Interviewer: A tryptophan sits in a loop at this site, flanked by a tyrosine and a histidine. It belongs to our target, poly-beta-1,6-N-acetyl-D-glucosamine N-deacetylase from Pseudomonadota, and the binder is a nanobody.

The target sequence, possibly one domain of the protein: MNTWIFSLCCALLMLACPPARAEMPAMEPNVVVLVYHRFASTVDSTMTVRMQTFEAHLQAIEAAGYRIVPLADILRWHQGEQDALPGKAVAITVDDGHRSVYETLWPALRGRHVPVTLFVYPSAISNAAYAMTWPQLRALARTGQFDVQAHTYWHPNFRVERMHRSTDDFVKFARDQLRRAKVRIETEIGVRVHLLAWPFGIHDPELERIAREEGYTAAFTLDAQPLRASQPAMALPRYLITDGCGARCMTNILNAAEGNHE

The starting nanobody: QVQLQESGGGSVQPGGSLTLSCAASGYFEYFFEFGWFRQAPGKENEGVAAINLYLGITTYADSVKGRFTISRDNAKDTVYLRMNSLKPEDTAIYYCASEYPGSEHTDDYGYWGQGTQVTVSS

In silico complex, binder last:
């Protein structure tokens, strides 16, 4: 008897027995997505988190039994892959492409298992003094620790831009923002771009349709709540984190994800 | 072309109050944040207070919490810094600054005012 007969039996058994896990009502994992913007030793903007505050967050996440996972793992789970996540998962995201990601965050995370997703708007990259350069972003992406995704082309306020345009001109404008962001990042970094963070958390059904048409598979808001399987892929929530949210605030966020079933 | 204009500086005694104004010309609703910064003689520039114009979030340096208040008046395109209980260590040139993420109309991403002097002495 050779391995061919055994391999055929294993294939048949796999086909005959596969979905016991797929049909079990699993306890939904506790999933939290955090969004940061800037990192420094002092608070010099509403969006700056001190590195000591960020370290306190990492310690609170660990103490609560959460694993920090790539955002991609959360998306696979949201798309139906039941074993993609531990029971308690946190993803870390950072918006805007601020230079402090390269200068401050990366040195602190070097050699640590803390995956990060960056949502950048290309108009500022290698252009605005507050932003990273394309070489710096490439260096981050090459580590395998940072995933670079889109935050539109120049971060418009879509409510304001809609007021200044006809319906058809707004659709063209929004499509241009989404398409140019995707194309520029893919060209400069060499990664697939399919994730979007909505500027100011502004979205609606028309914007969501345009993003889907432009090849985005998920998009993120600033709606402060846990991420659930039932939520639409183009409006996934994130907790906005500022320096005023210390270790206790982080613990409260994580506890709310666990205990809210009423 | 966006310009920021500070006003309201001056001299006061310890315990006094001043209100600084930062008037923006152009596109006020496109800025996502205004900040007040100060530079004391011989010291580096430091952040004092900031306001996110869209989210309404404010932040303050520890040295000014409870004494300073940042606010805005969207009808006048103006941001304010109300400074109470002033101390000699608050003596500095105060600057307003804003970030603008860009548009099809401009490549400029950061704007600073010219500064206004605040002096607190007995």
């Amino acid at each position: 008897m050779n391995t061919w007969i055994f391999s055929l039996c294993c294939a048949l058994l796999m086909l005959a027995c596969p979905p016991a896990r797929a049909e079990m009502p699993a306890m939904e994992p506790n999933v939290v997505v955090l969004v940061y913007h800037r990192f420094a030793s002092t608070v010099d903007s509403t969006m700056t988190v001190r590195m000591q505050t960020f370290e306190a967050h990492l310690q609170a996440i660990e103490a609560a039994g959460y694993r920090i996972v790539p955002l991609a793992d959360i998306l696979r789970w949201h798309q139906g892959e039941q074993d993609a996540l531990p029971g308690k998962a946190v993803a870390i995201t950072v918006d805007d492409g601020h230079r402090s990601v390269y200068e401050t965050l990366w040195p602190a995370l070097r050699g640590r298992h803390v995956p990060v997703t960056l949502f950048v708007y290309p108009s500022a990259i290698s252009n605005a003094a507050y932003a990273m350069t394309w070489p710096q972003l490439r260096a981050l992406a090459r580590t395998g620790q940072f995933d670079v995704q889109a935050h539109t082309y120049w971060h418009p306020n879509f409510r304001v831009e809609r007021m200044h345009r006809s319906t058809d001109d707004f659709v063209k404008f929004a499509r241009d923002q989404l398409r140019r962001a995707k194309v520029r990042i893919e060209t400069e970094i060499g990664v697939r771009v399919h994730l979007l963070a909505w500027p100011f958390g502004i979205h609606d059904p028309e914007l969501e349709r345009i993003a889907r048409e432009e090849g985005y598979t998920a998009a993120f808001t600033l709606d402060a709540q846990p991420l659930r399987a039932s939520q639409p892929a183009m409006a996934l929530p994130r907790y906005l984190i500022t320096d005023g949210c210390g270790a206790r605030c982080m613990t409260n966020i994580l506890n709310a994800a666990e205990g809210n079933h009423e | 072309q966006v310009q920021l204009q500070e006003s309201g500086g001056g001299s006061v005694q310890p315990g006094g109050s001043l209100t600084l104004s930062c008037a923006a010309s152009g596109y006020f609703e496109y800025f996502f944040e205004f900040g007040w910064f100060r530079q004391a003689p011989g010291k580096e520039n430091e952040g004092v207070a900031a306001i996110n114009l869209y989210l309404g979030i404010t932040t303050y340096a520890d040295s000014v919490k409870g004494r300073f208040t940042i606010s805005r008046d969207n009808a006048k395109d103006t941001v304010y810094l109300r400074m109470n209980s002033l101390k000699p260590e608050d003596t500095a040139i105060y600057y307003c600054a804003s970030e603008y993420p860009g548009s099809e109309h401009t490549d400029d991403y950061g704007y600073w005012g010219q500064g206004t002097q605040v002096t607190v002495s007995s």

What kind of evidence do we have?

Designer: Every structure and binding outcome here is a computer prediction, not a measurement. Numbering runs sequentially along each chain, not by an antibody scheme. Mutations are always in the nanobody, and each design is compared with the parent sequence, the best one so far.

Interviewer: Does S103G, in CDR3, bring about stronger predicted binding than the starting sequence?

Designer: Yes, stronger binding is predicted. S103 rests against that tryptophan, target W154, while glycine only grazes it, and binder Y109 loses its hydrogen bond to target N127. The contacts don't explain the gain, though glycine may let the loop settle more comfortably. S103G joins the parent sequence.

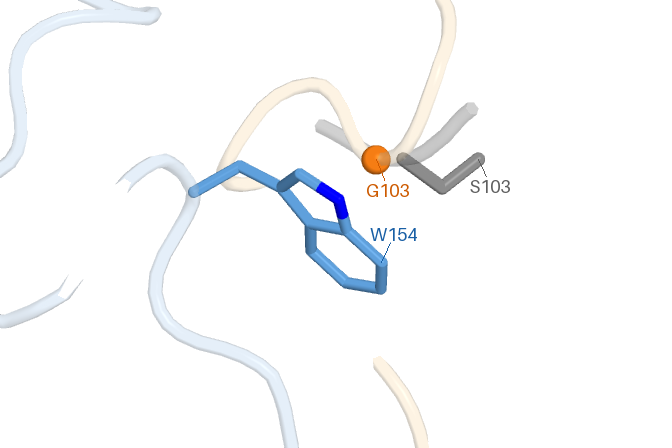
S103G beside target W154, with the old side chain gray, the new one orange and target residues blue. In every panel, a dashed line is a polar contact in that particular model; the text goes by what most predictions agree on, which may be fewer bonds.

Interviewer: Quick check on Y30W+T58A+G103I: gain, loss, or wash?

Designer: A large predicted loss, with no reliable binding pose. In the parent sequence, Y30 in CDR1 lies against target V160 and hydrogen-bonds to target E161, while T58 and G103 only brush target T46 and W154. Tryptophan changes the shape of that hydrogen-bond donor and isoleucine restricts the loop, but the blame can't be apportioned. The parent sequence stays.

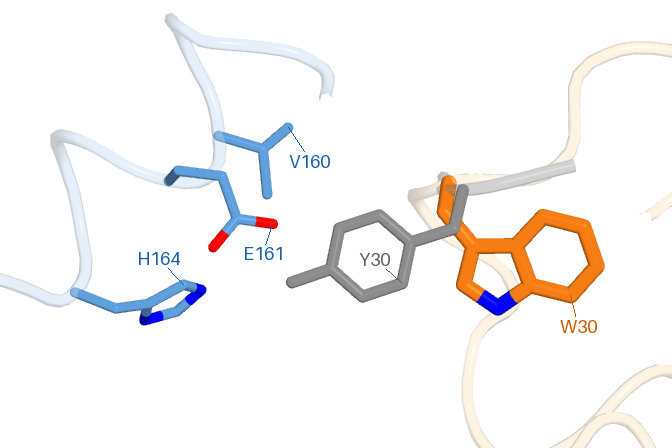
Y30W laid onto the earlier pose, with target V160, E161 and H164.

Interviewer: Does E33F+I57L+E99Q cost us anything in binding?

Designer: Yes, predicted binding falls sharply, and no dependable pose emerges. E33 in CDR1 hydrogen-bonds to the side chain and backbone of target T46, which I57 in CDR2 also contacts. E99 in CDR3 forms a salt bridge with target R38. Phenylalanine can't make those hydrogen bonds and glutamine has no charge, so either could be responsible. None of these mutations is kept.

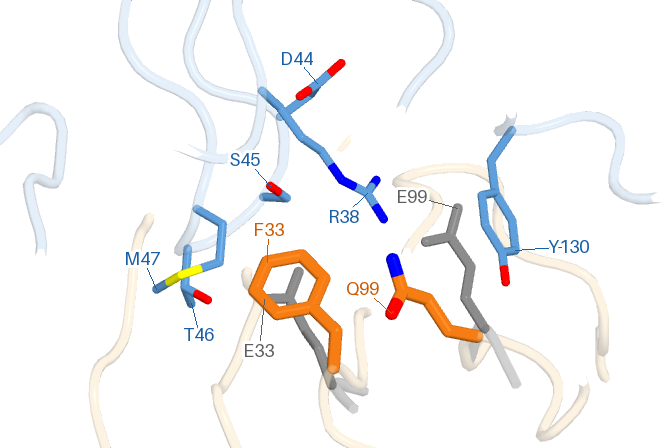
E33F and E99Q laid onto the earlier pose, with target R38, S45, T46 and Y130.

Interviewer: Does T59D, in CDR2, bind more strongly than the parent sequence?

Designer: No, predicted binding weakens greatly, and the nanobody can't be placed with confidence. T59 nestles against target V43, S45 and T46. Aspartate gives up threonine's methyl group and brings a charge, which probably suits this snug, uncharged patch poorly. T59 stays.

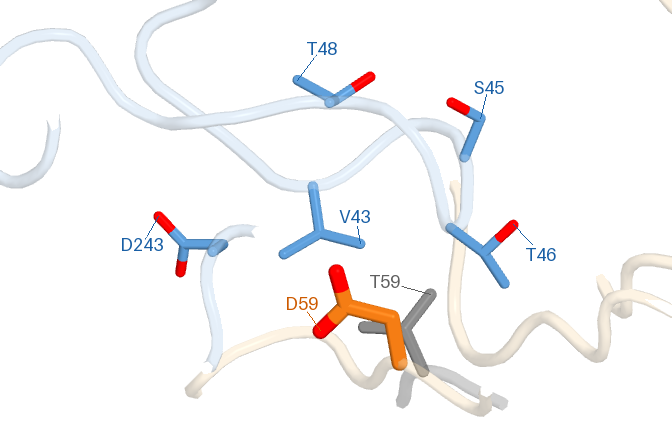
T59D with target V43, S45, T46, T48 and D243.

Interviewer: And N52E, also in CDR2: gain, loss, or wash?

Designer: A predicted loss. N52 sits against target T46, and glutamate extends that contact to target M47. Binder I57 also picks up target T242, and binder E104 gains a salt bridge with target R180. The added contacts don't explain a loss, but a longer, charged side chain may fit less well here. We keep N52.

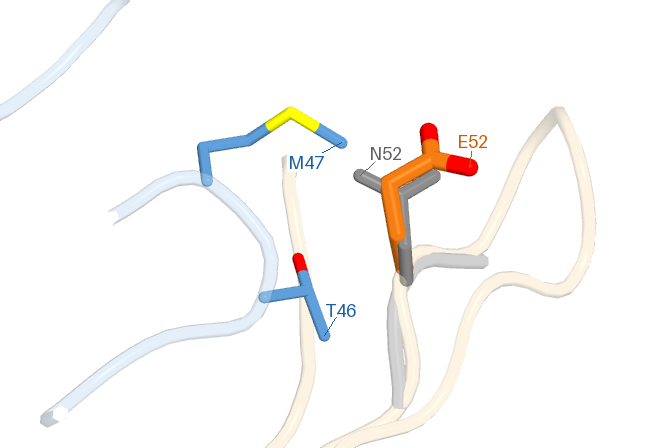
N52E next to target T46 and M47.

Interviewer: Is there a binding cost to Y30F?

Designer: Yes, a large one is predicted, and the pose becomes uncertain. Phenylalanine retains the ring that meets target V160 but lacks the hydroxyl that bonds to target E161. Since nothing else changes, that hydroxyl appears important in this parent sequence, and Y30 remains.

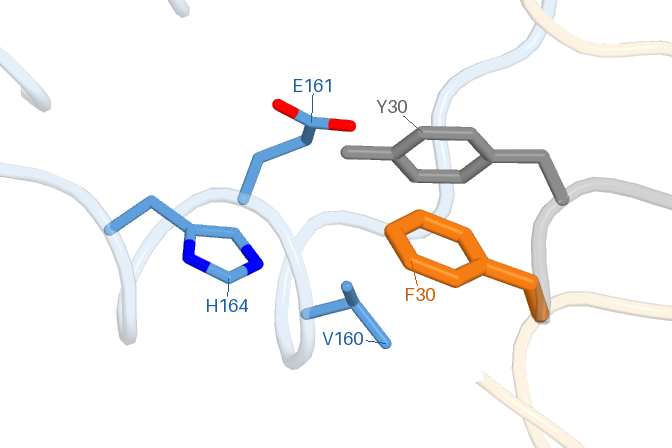
Y30F with target V160, E161 and H164.

Interviewer: Does T59W strengthen binding?

Designer: No, binding is predicted to be much weaker. Tryptophan keeps threonine's contacts with target V43, S45 and T46 and adds D44. Meanwhile binder P101 gains target H155, but both P101 and binder Y109 lose their hold on target S123. The bulk may be nudging the whole nanobody out of place. With aspartate also faring badly, a small, neutral residue seems preferred, so T59 stays.

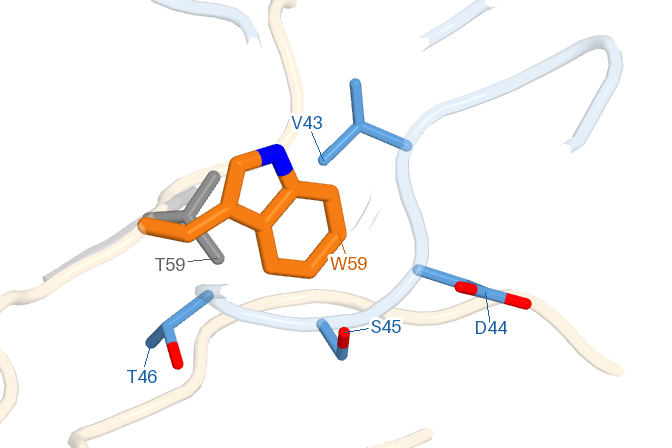
T59W against target V43, D44, S45 and T46.

Interviewer: What about Y54V+P101N+D108G: gain, loss, or wash?

Designer: A predicted gain, and the pose shifts. In CDR2, valine keeps tyrosine's contact with target F200. In CDR3, P101 lies against target Y121 and makes a backbone hydrogen bond to S123, whereas N101 rests on target W154 and hydrogen-bonds to the backbone of W154 and H155. D108 has no steady partner, and G108 just skims target Y130.

Elsewhere, binder L55 gains target F200 and L222, a good hydrophobic match. Binder A50 gains target S45 as binder T59 loses it, and binder F32 leaves target Y121 and H155. No single mutation can claim the credit, and all of them enter the parent sequence.

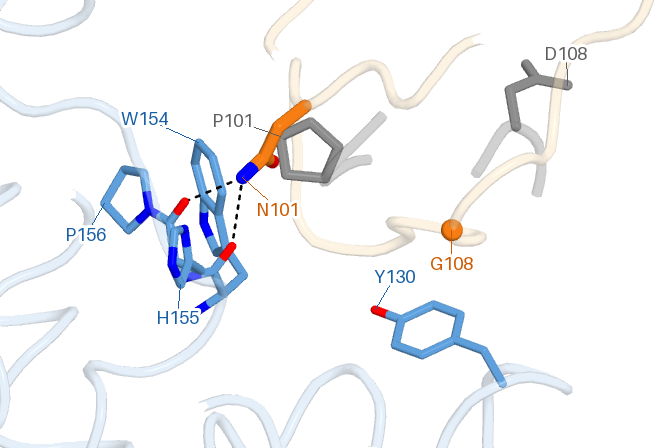
P101N and D108G, with the old binder laid onto the new pose, near target Y130, W154, H155 and P156.

Interviewer: Does going back with G103S cost anything?

Designer: No cost; predicted binding holds about level. Either residue now only brushes target W154. Binder Y27 gains target H164, while binder N101 loses its contact and hydrogen bond with W154. Glycine's earlier advantage apparently depends on its surroundings. With nothing gained, G103 stays.

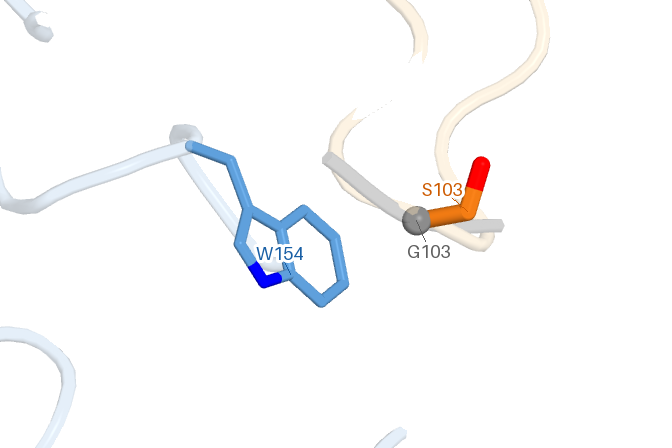
G103S beside target W154.

Interviewer: Does Y30M+V54M+D107W bind more strongly than the parent sequence?

Designer: No, the prediction is far weaker binding. M30 only grazes target V160, where tyrosine sits firmly, and M54 still meets target F200. In CDR3, D107 hardly reaches target Y130, while W107 lies against Y121, Y130 and H155. However, binder L55 loses target F200 and binder I57 loses target T46. The new aromatic contacts may come at the expense of CDR2's fit, though the causes can't be separated. Nothing carries forward.

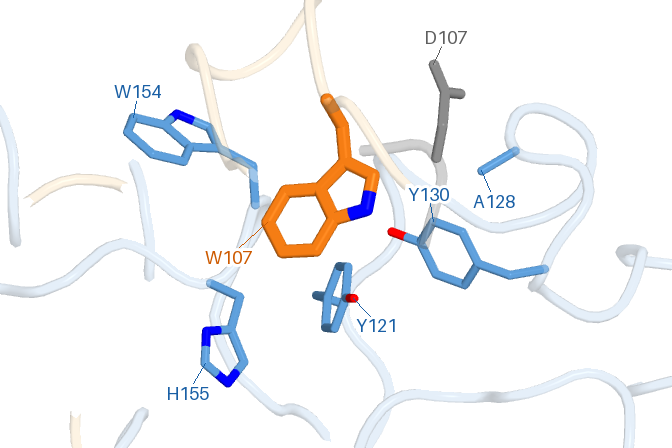
D107W, with the old binder laid onto the new pose, among target Y121, Y130, W154 and H155.

Interviewer: Is I57T a gain, a loss, or a wash?

Designer: A loss, by prediction. Isoleucine fits against target T46 and L240, while the smaller, more polar threonine makes only glancing contact there. Binder T59 regains target S45, but binder E104 loses target W154 and its salt bridge with R180. Position 57 probably needs more hydrophobic bulk than threonine offers, so I57 stays.

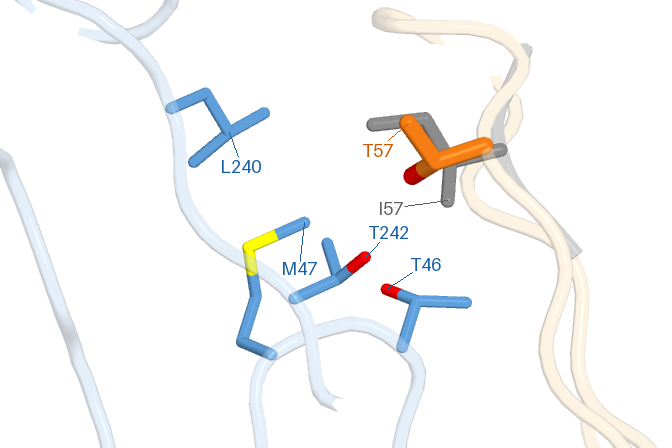
I57T with target T46, M47, L240 and T242.

Interviewer: Do we give up any binding with E99Y?

Designer: Yes, a great deal in the prediction, which settles on no trustworthy pose. Tyrosine is bulkier and can't replace the salt bridge to target R38. The earlier design containing E99Q also removes that charge and fares as badly, albeit with other mutations. Both suggest that R38 wants an acidic partner, and E99 is retained.

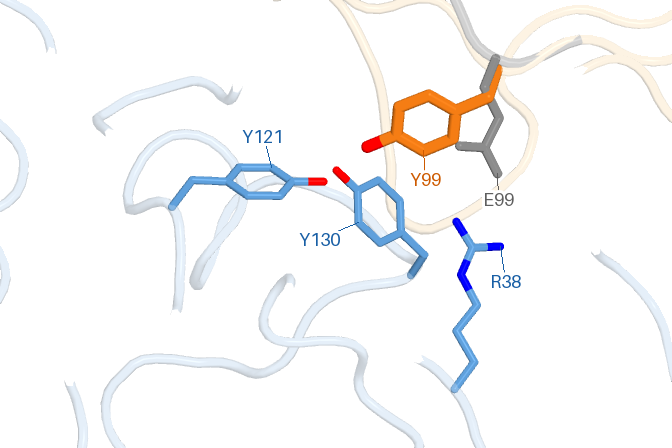
E99Y laid onto the earlier pose, with target R38, Y121 and Y130.

Interviewer: Does I57L alone bring stronger binding?

Designer: No; predicted binding roughly matches the parent sequence. Leucine keeps the contact with target T46 and lets go of target L240. Set beside threonine, this suggests that a hydrophobic side chain seated on T46 matters more than its branching or its reach to L240. The parent sequence keeps I57.

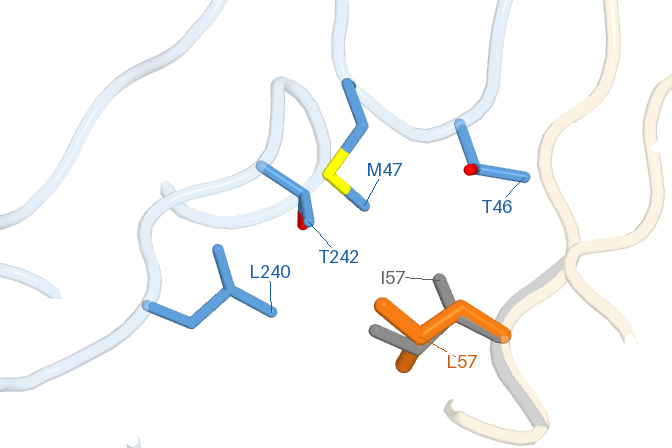
I57L with target T46, M47, L240 and T242.

Interviewer: Quick check on Y30W+L55I+G108E: gain, loss, or wash?

Designer: A predicted loss. W30 keeps tyrosine's contact with target V160 and adds H164. I55 holds target L222 but trades F200 for L240. Where glycine only skims target Y130, E108 leans on it and forms a salt bridge with R38. Binder N101 loses its hydrogen bond to the target W154 backbone. Leaving F200 might contribute, but no mutation is isolated, and the new salt bridge doesn't rescue the combination. The parent sequence stands.

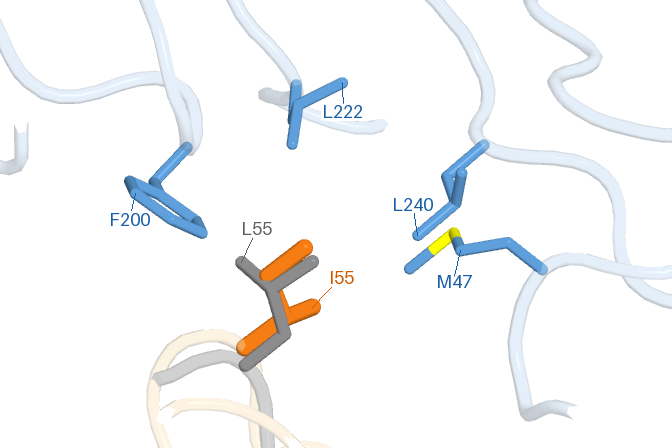
L55I among target M47, F200, L222 and L240.

Interviewer: Does V54F cost us binding?

Designer: Yes, heavily, according to the prediction. Both side chains contact target F200, but with phenylalanine the neighboring binder L55 loses F200 and L222. Binder N101 also loses its bond to the target W154 backbone, while binder H105 gains target Y121 and S123. The ring seems to crowd out L55. That fits L55 gaining F200 in the design that replaces Y54, and losing it in the one with M54. V54 stays.

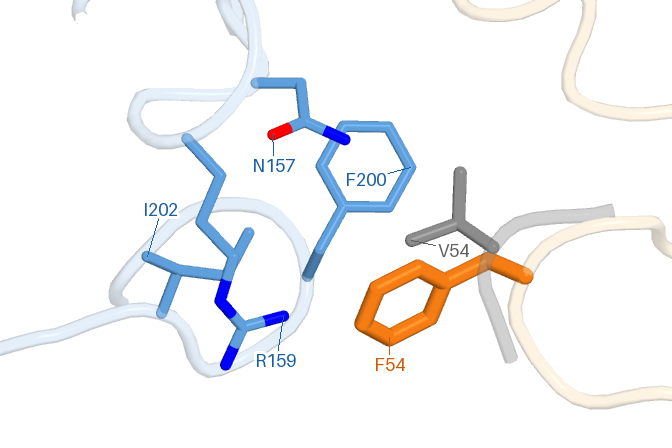
V54F with target N157, R159, F200 and I202.

Interviewer: Does F32V, in CDR1, bring about stronger binding?

Designer: Yes, stronger binding is expected. Valine keeps phenylalanine's contact with target F200. Binder Y30 regains its contact and hydrogen bond with target E161, although binder N101 loses its bond to the target W154 backbone. The smaller side chain may let CDR1 sit closer. F32V joins the parent sequence.

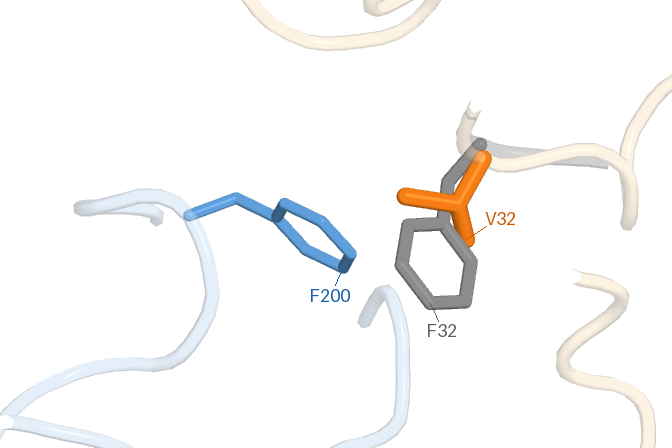
F32V against target F200.

Interviewer: And N52W: gain, loss, or wash?

Designer: A large predicted loss. Asparagine contacts target T46, and tryptophan spreads on to M47, F200 and L222. But binder L55 loses F200 and binder I57 loses T46, so the ring appears to displace its own neighbors. As with glutamate, a larger residue here touches more and fares worse. N52 stays.

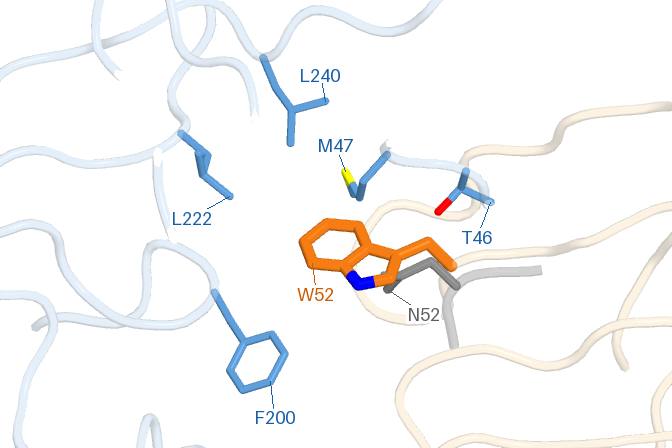
N52W among target T46, M47, F200, L222 and L240.

Interviewer: Which design comes out best overall?

Designer: The one carrying F32V+Y54V+P101N+S103G+D108G. It is predicted to bind far better than the starting nanobody, with a confidently modelled interface.

Its sequence: QVQLQESGGGSVQPGGSLTLSCAASGYFEYFVEFGWFRQAPGKENEGVAAINLVLGITTYADSVKGRFTISRDNAKDTVYLRMNSLKPEDTAIYYCASEYNGGEHTDGYGYWGQGTQVTVSS

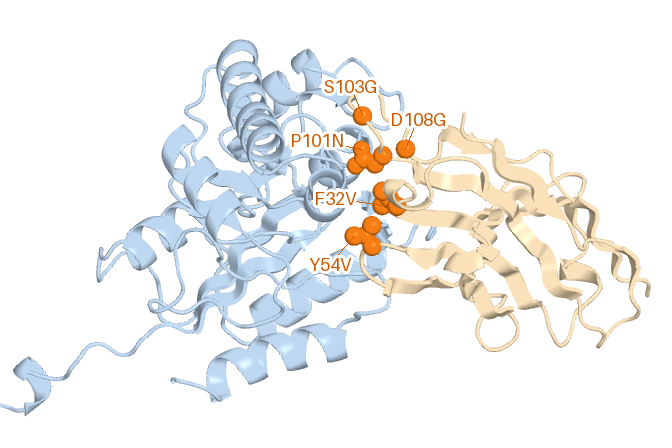
The final complex, with the target pale blue, the binder pale orange and the side chains that differ from the start as orange spheres.

Interviewer: So what does this target want from a binder?

Designer: The predictions favor modest hydrophobic side chains around target F200: valines at binder positions 32 and 54, leaving room for L55 to reach both F200 and L222. Along the target loop from V43 to T46, they favor compact, neutral residues at binder positions 52 and 59 and isoleucine or leucine at 57. Binder E33 hydrogen-bonds to T46 there, though it is never changed alone.

They also favor an acid at binder position 99 for target R38, and tyrosine at 30, with its hydroxyl available to target E161. Around target W154, the best design has binder N101 bonding to the H155 backbone and binder E104 pairing with R180, while glycine or serine serves at 103.

What the predictions disfavor is removing the charge at 99 or the hydroxyl at 30, adding an acid at 52 or 59, and putting large rings at 52, 54 or 59. On this surface, a side chain that gains contacts of its own often costs its neighbors theirs.